# Reading a minibinder's interface with a YbaK-domain protein

The target is a YbaK/aminoacyl-tRNA synthetase-associated domain-containing protein: MQSIQIDPTLYNTKPDEADRTRKEMDTYDQLDKLGISYFRLDHEETPSIEACDEIEKLLGIEICKNLFLCNTQKTRFYLLMMPGRKKFRTKDLSRQINSSRLSFAEADDMEKYLNIVPGSVSVLGLMNDVNKCVTLLIDKDVLRDEFLGCHPCVNTSSLKIKTADLLSKFLPYTGHEPTLVEL

We start from a 92-residue minibinder: QIEASGIEAAARFLRELGYEVPDKIKAPEGLELVEMRAALLSNGGVLAQFDFFDPETRLWYVLTASSQEDLSRIASGEPINEEPDYPEEDLQ

A model of the two together, with the target as the first chain:
């Protein structure tokens, strides 16, 4: 049985920085600067879907699956947002974006472009892609819901933010225009 | 997102998370398993990627597993019922 500790308190302000990495706090600072409201749950690292299900129940949303991908030549990098329960098949995506065979990008590239580590991939990491080397892909189904769930670039907190704020405030700031896909 | 790359490394990573992975992964008849990668996803799940290569046709088949059932099925060497992945230069 995989059980983790979850603080069930739903916060709407950034946490005390004493116990947090700079990476996490920079994320909250950027959201605050952009006027993006959020709800936050704190928890232990979540190594399973079962632990994530409890977090999703407390937030009342589905946490997106975020995949960091590259083409075979490692000349193109993609961050894909898709519903967490939806199965991913690389050929369906590669066909839509006219890419060679896709694979998961390596952790070194993830840290280089997004300043995140495996398990903590988040669309919010795009604030670190200052050279716009990463193309954002969003499954249309992600945009159905008024709110979406994501991590603040660490896997020990989960956020609920408005989908509209992602599209109208966050992504224009980072300079990433999403490409919509239907997986 | 990649936690492990390489057939042995990816298998070990998955086993450490509680998945059953056979010591020898069978490729479907006529195919070679060239690479395996595994990642821990932001939703707490895993995704394993299997790159199979057909040396006769030179086509690639990339299969993904997101459950024990998927993983066991792919690792058993069942025939692939999916179309191959297209390289960028296959556009005609």
């Amino acid at each position: 049985m995989q059980s983790i500790q979850i603080d069930p308190t739903l916060y709407n302000t950034k946490p005390d920085e004493a116990d947090r990495t700079r990476k996490e706090m920079d994320t909250y600072d950027q959201l605050d600067k952009l006027g993006i409201s959020y709800f936050r749950l704190d928890h232990e690292e979540t190594p399973s879907i079962e632990a994530c299900d409890e977090i999703e129940k407390l937030l009342g949303i589905e946490i997106c699956k975020n995949l960091f991908l590259c083409n075979t030549q490692k000349t193109r990098f993609y961050l894909l947002m898709m519903p967490g329960r939806k199965k991913f098949r690389t050929k369906d995506l590669s066909r839509q974006i006219n890419s060679s065979r896709l694979s998961f990008a390596e952790a070194d590239d993830m840290e280089k472009y997004l300043n995140i580590v495996p398990g903590s991939v988040s669309v919010l990491g795009l604030m670190n892609d200052v050279n716009k080397c990463v193309t954002l892909l969003i499954d249309k189904d992600v945009l159905r819901d008024e709110f979406l769930g994501c991590h603040p670039c660490v896997n020990t907190s989960s956020l609920k933010i408005k989908t509209a704020d992602l599209l109208s405030k966050f992504l224009p700031y980072t300079g990433h225009e999403p490409t919509l896909v239907e997986l | 997102q990649i936690e492990a790359s390489g057939i042995e490394a990816a298998a070990r990573f998955l086993r450490e998370l509680g998945y059953e992975v056979p010591d020898k992964i069978k490729a479907p008849e006529g195919l070679e398993l060239v690479e395996m990668r595994a990642a821990l996803l932001s939703n707490g799940g895993v995704l394993a990627q299997f790159d199979f290569f057909d040396p006769e046709t030179r086509l690639w088949y990339v299969l993904t597993a997101s459950s024990q059932e998927d993983l066991s099925r792919i690792a058993s060497g069942e025939p692939i019922n999916e179309e191959p992945d297209y390289p960028e230069e296959d556009l005609q």

The site includes a hydrophobic patch formed by target L67, F88 and F104, the positively charged K65, K87, R89, K91 and R101, and the acidic E106. The binder meets it mainly with strands and loops.

Every structure and binding outcome here is computed rather than measured. Each trial makes one swap in the template, our best design so far.

## Trial 1: L47K

Binder L47, on strand 3, rests against target L67, F88 and F104. For binding, is L47K an upgrade or a downgrade?

Result: A large predicted downgrade. The variant cannot be placed reliably on the target, so its contacts are unknown. The likely problem is the cost of burying a charge in a hydrophobic patch.

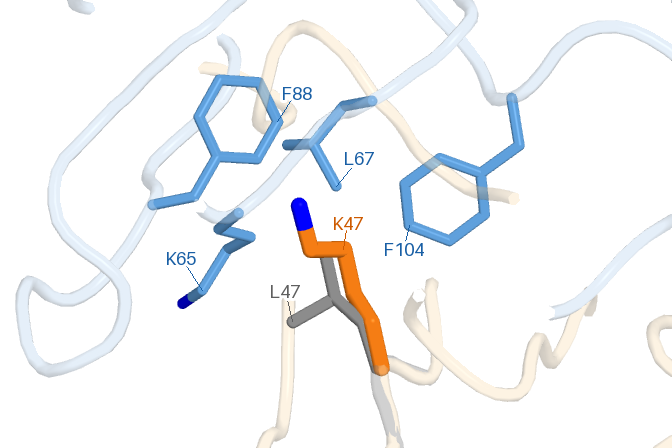
L47K laid onto the earlier pose near target K65, L67, F88 and F104, with the old side chain gray, the new one orange and target residues blue. Dashes in these pictures mark polar contacts in a single prediction; the discussion ignores those that don't recur across predictions.

## Trial 2: A39R

Binder A39, on strand 2, touches target F104. Does A39R improve complementarity at the interface?

Result: No, predicted binding is essentially unchanged. Arginine keeps that contact, reaches target P118 and hydrogen-bonds to the A105 backbone. Immobilizing its long side chain may cancel the benefit.

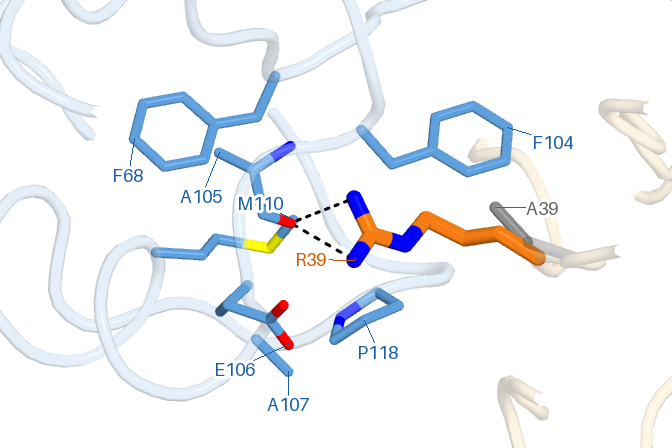
A39R with target F104, A105, P118 and their neighbors.

## Trial 3: N43H

Binder N43, in a loop, only grazes target residues such as I49, K65 and G84. Is the N43H version a better binder than the template?

Result: No, they are predicted to be on par. Histidine lies against target K65 and G84 and hydrogen-bonds to the G84 backbone. Meanwhile, a backbone bond with target G119 passes from binder L40 to Q1. The contacts do not explain the lack of gain.

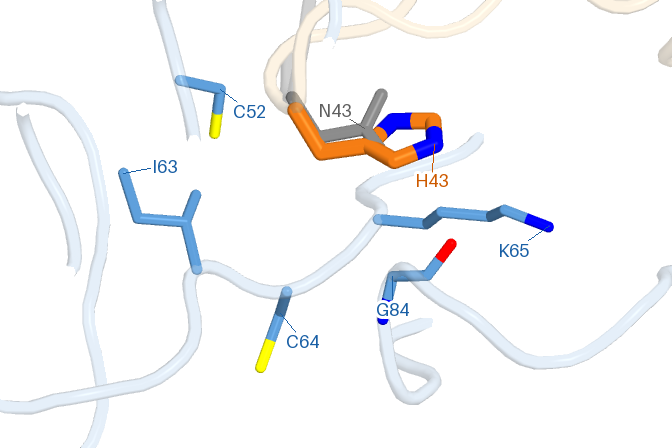
N43H among target C52, I63, C64, K65 and G84.

## Trial 4: G45E

Binder G45, on strand 3, has no side chain and just brushes target S48 and I49. True or false: the G45E variant binds less tightly than the template?

Result: False; it is predicted to bind far more tightly. Glutamate forms a salt bridge with target K65. Binder Q1 and R37 also gain contacts, while E3 and L40 lose some. Giving the lysine an oppositely charged partner is probably the main benefit. G45E joins the template.

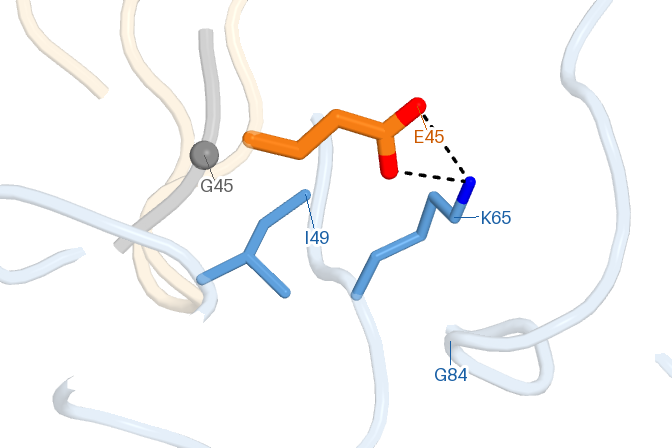
G45E with target I49, K65 and G84.

## Trial 5: D70E

Binder D70, on helix 2, forms a salt bridge with target K87. What is the net effect of D70E on binding?

Result: No net effect is predicted. Glutamate keeps the bridge, presumably because the flexible lysine accommodates either length of acid.

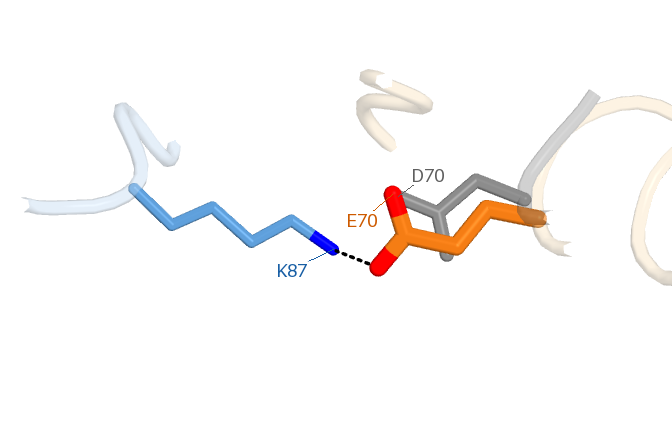
D70E beside target K87.

## Trial 6: P84E

Binder P84, in a loop, hydrogen-bonds through its backbone to target R95. How does the P84E variant bind compared with the template?

Result: It is expected to bind much as the template does. Its backbone now bonds to target K91, but binder E82 and E83 lose their links to that lysine. This looks like a reshuffling of contacts of similar worth.

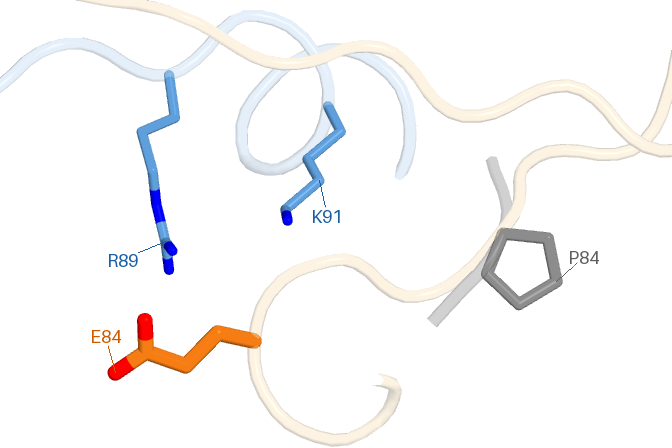
P84E near target R89 and K91, with the old binder laid onto the new pose.

## Trial 7: R37Q

Binder R37, on strand 2, leans on target S103 and F104. Is R37Q an upgrade or a downgrade?

Result: A predicted upgrade. Glutamine stays against target F104 and hydrogen-bonds to its backbone. The shorter amide probably fits this strand better, and shedding a positive charge may help at so basic a site. We carry R37Q forward with G45E.

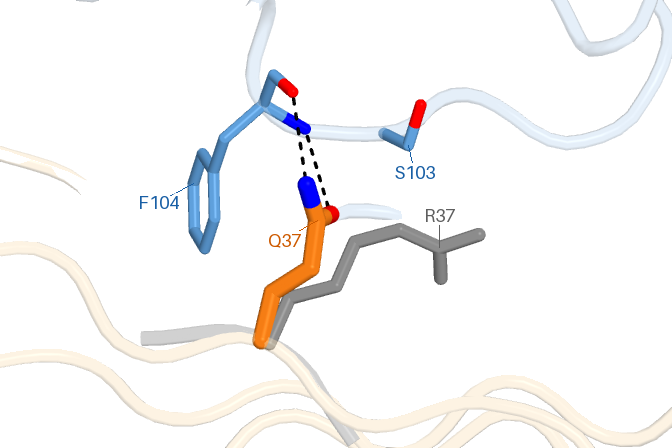
R37Q alongside target S103 and F104.

## Trial 8: E82D

Binder E82, in a loop, lies along target K91 and forms a salt bridge with it. Does E82D improve the fit?

Result: No, modelled binding stays about the same. The shorter aspartate scarcely reaches the lysine and the bridge disappears, suggesting that this pairing contributes little.

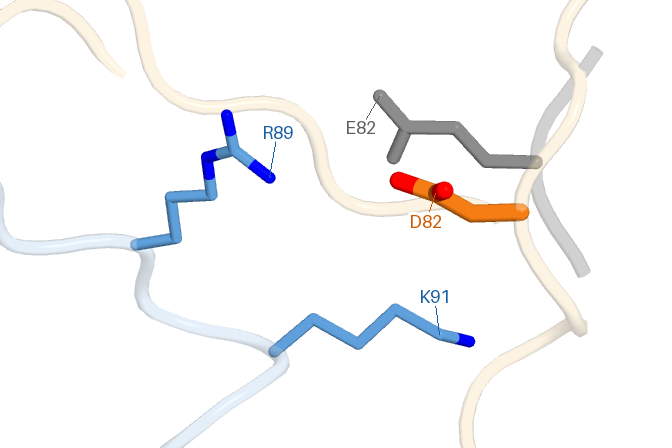
E82D with target R89 and K91.

## Trial 9: E3V

Binder E3, on strand 1, sits against target E106, another glutamate. Does E3V make a better binder than the template?

Result: Yes, it is predicted to be the better binder. Valine settles against target F104, and binder S5 gains a hydrogen bond to target E106. Relief of charge repulsion and new hydrophobic contact may both contribute. E3V enters the template beside R37Q and G45E.

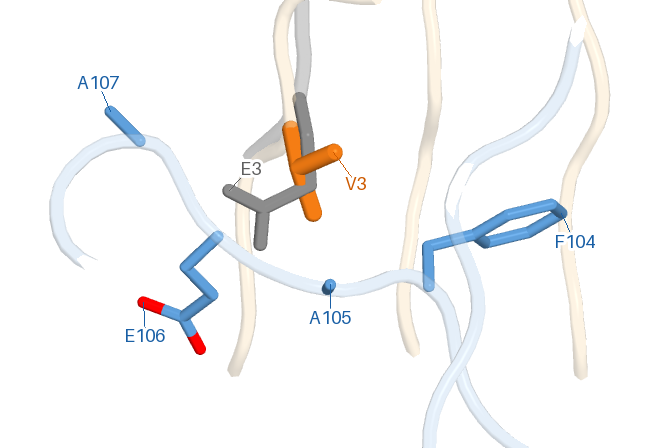
E3V near target F104, A105, E106 and A107.

## Trial 10: Q92K

Binder Q92, at the C-terminus, has no lasting contact with the target. True or false: Q92K weakens binding?

Result: False; computed binding is roughly equal. Lysine finds no steady partner either, so the chain end probably lies outside the working interface.

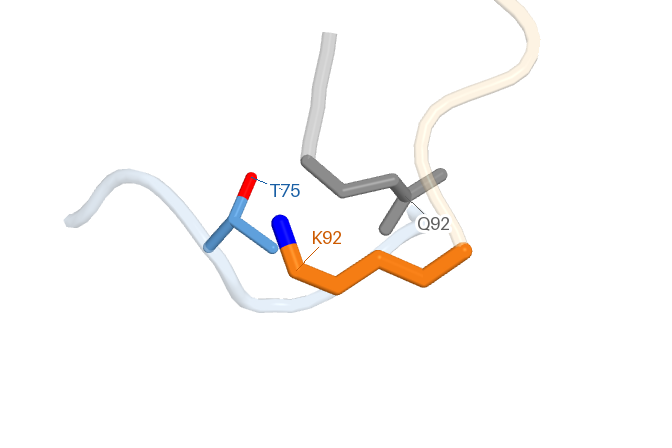
Q92K and target T75, with the old binder laid onto the new pose.

## Trial 11: G44P

Binder G44, at the start of strand 3, lightly touches target P47, S48 and I49. What is the net effect of G44P?

Result: A large net loss in predicted binding. Proline presses against target I49, while binder L47 loses target F88 and F104, and binder L41 loses target K65. Proline's ring adds bulk and restricts the backbone, which plausibly shifts the strand off the hydrophobic patch.

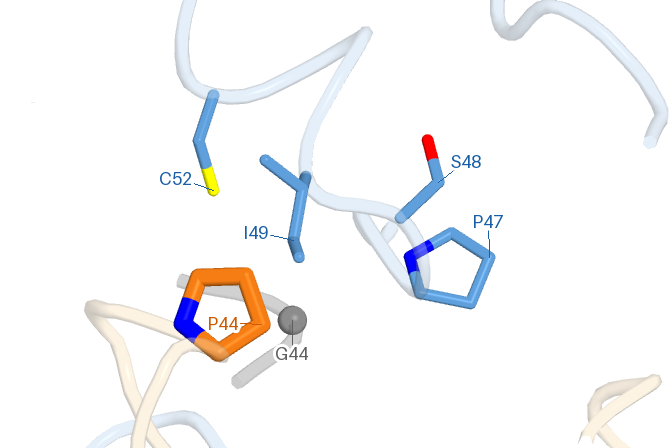
G44P beside target P47, S48, I49 and C52.

## Trial 12: Q49K

Binder Q49, on strand 3, hydrogen-bonds to target T90 and the L102 backbone. How does the Q49K variant compare with the template?

Result: It is modelled to bind about as well. Lysine keeps the backbone bond and stretches along target T90, L102, S103 and F104. Hydrogen bonds to T90 from binder positions 49 and 64 are lost, perhaps offsetting the broader contact.

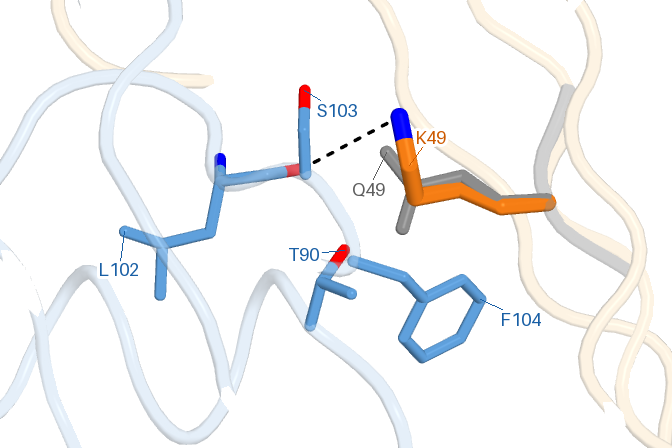
Q49K with target T90, L102, S103 and F104.

## Trial 13: S66T

Binder S66, in a loop, rests on target K87. Is S66T an upgrade or a downgrade?

Result: Neither; the prediction is a sideways move. Threonine only skims target K87 and F88, so its extra methyl group apparently finds nothing to fill.

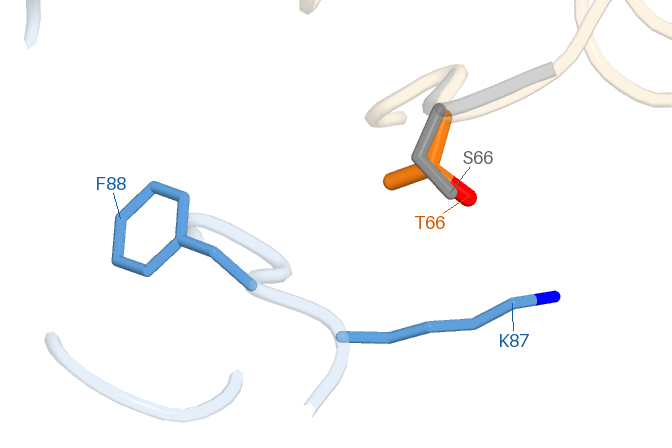
S66T near target K87 and F88.

## Trial 14: V3Y

Binder V3, on strand 1, contacts target F104. Does V3Y improve complementarity?

Result: No, predicted binding worsens. Tyrosine lies on target A105 and E106 instead of F104, and binder S5 loses its bond to target E106. Glutamate here also lacks the F104 contact and that bond, suggesting that compact valine fits where longer side chains do not. The template keeps valine.

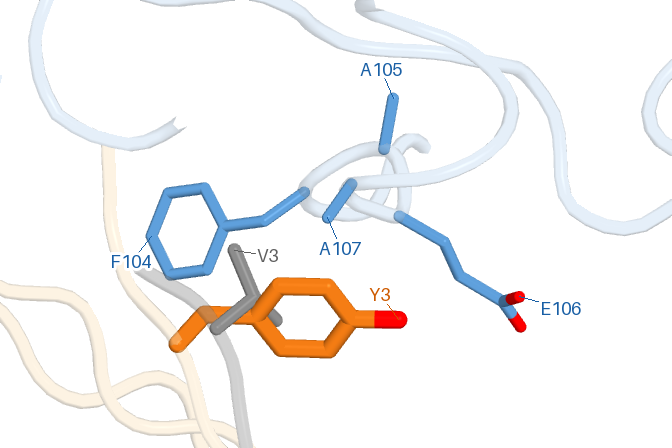
V3Y with target F104, A105, E106 and A107.

## Trial 15: Q1R

Binder Q1, at the N-terminus, nestles against target F68, M110 and V121 and hydrogen-bonds to the backbones of F68, A105 and G119. Is the Q1R version a better binder?

Result: No, the two are computed to be on par. Arginine holds no stable contact, but binder I2 picks up target M110 and G119, which may compensate.

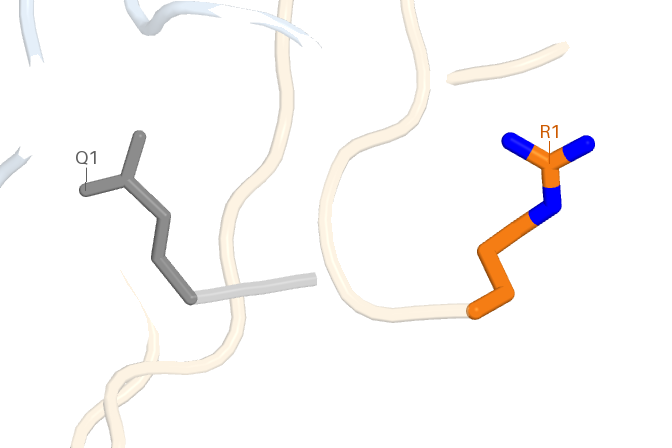
Q1R with the old binder laid onto the new pose and no target residue close enough to draw.

## Trial 16: D85L

Binder D85, in a loop, hydrogen-bonds to target S94 and touches R101. True or false: the D85L variant binds less tightly than the template?

Result: False; predicted binding is roughly equal. Leucine touches both target residues without the hydrogen bond, so that bond seems dispensable.

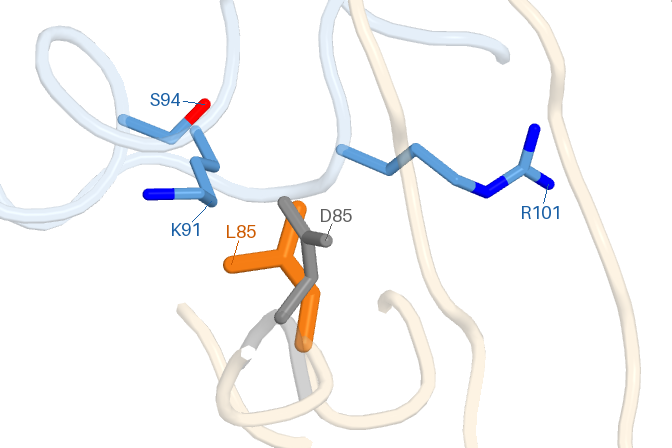
D85L near target K91, S94 and R101.

## Trial 17: D85S

The template still has D85, in contact with target S94 and R101. What is the net effect of D85S?

Result: No net effect is expected. Serine makes no persistent contact with the target. Since aspartate, leucine and serine fare alike, this side chain probably matters little.

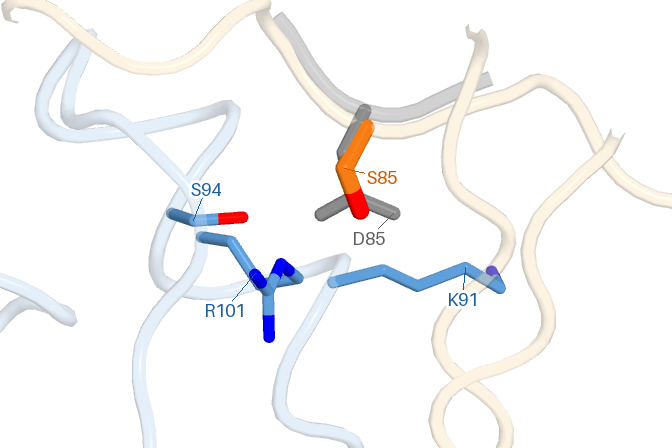
D85S near target K91, S94 and R101.

## The best design

The best design combines E3V, R37Q and G45E. It is predicted to bind far better than the starting design, and its interface is modelled with confidence.

Its sequence is: QIVASGIEAAARFLRELGYEVPDKIKAPEGLELVEMQAALLSNGEVLAQFDFFDPETRLWYVLTASSQEDLSRIASGEPINEEPDYPEEDLQ

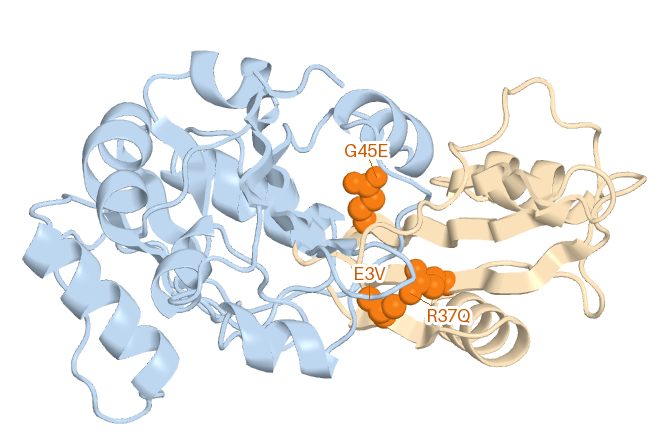
The whole final complex, with the target pale blue, the binder pale orange and side chains that differ from the start as orange spheres.

## What does this target want from a binder?

The predictions favor binder strands that cover the hydrophobic patch: leucine at position 47 against target F88 and F104, and a compact hydrophobic residue, valine, at position 3 against F104. Around these, they favor glutamate at binder position 45 to pair with target K65, a neutral amide at 37 to bond with the target F104 backbone, and glycine over proline at 44.

They argue against lysine in the hydrophobic patch, a rigid ring at the start of strand 3, and glutamate or tyrosine at binder position 3, beside target E106. The swaps tried in the binder's loops and chain ends leave predicted binding about level, even when contacts come or go. The predicted gains lie on the strands, where side chains match the target in size and charge.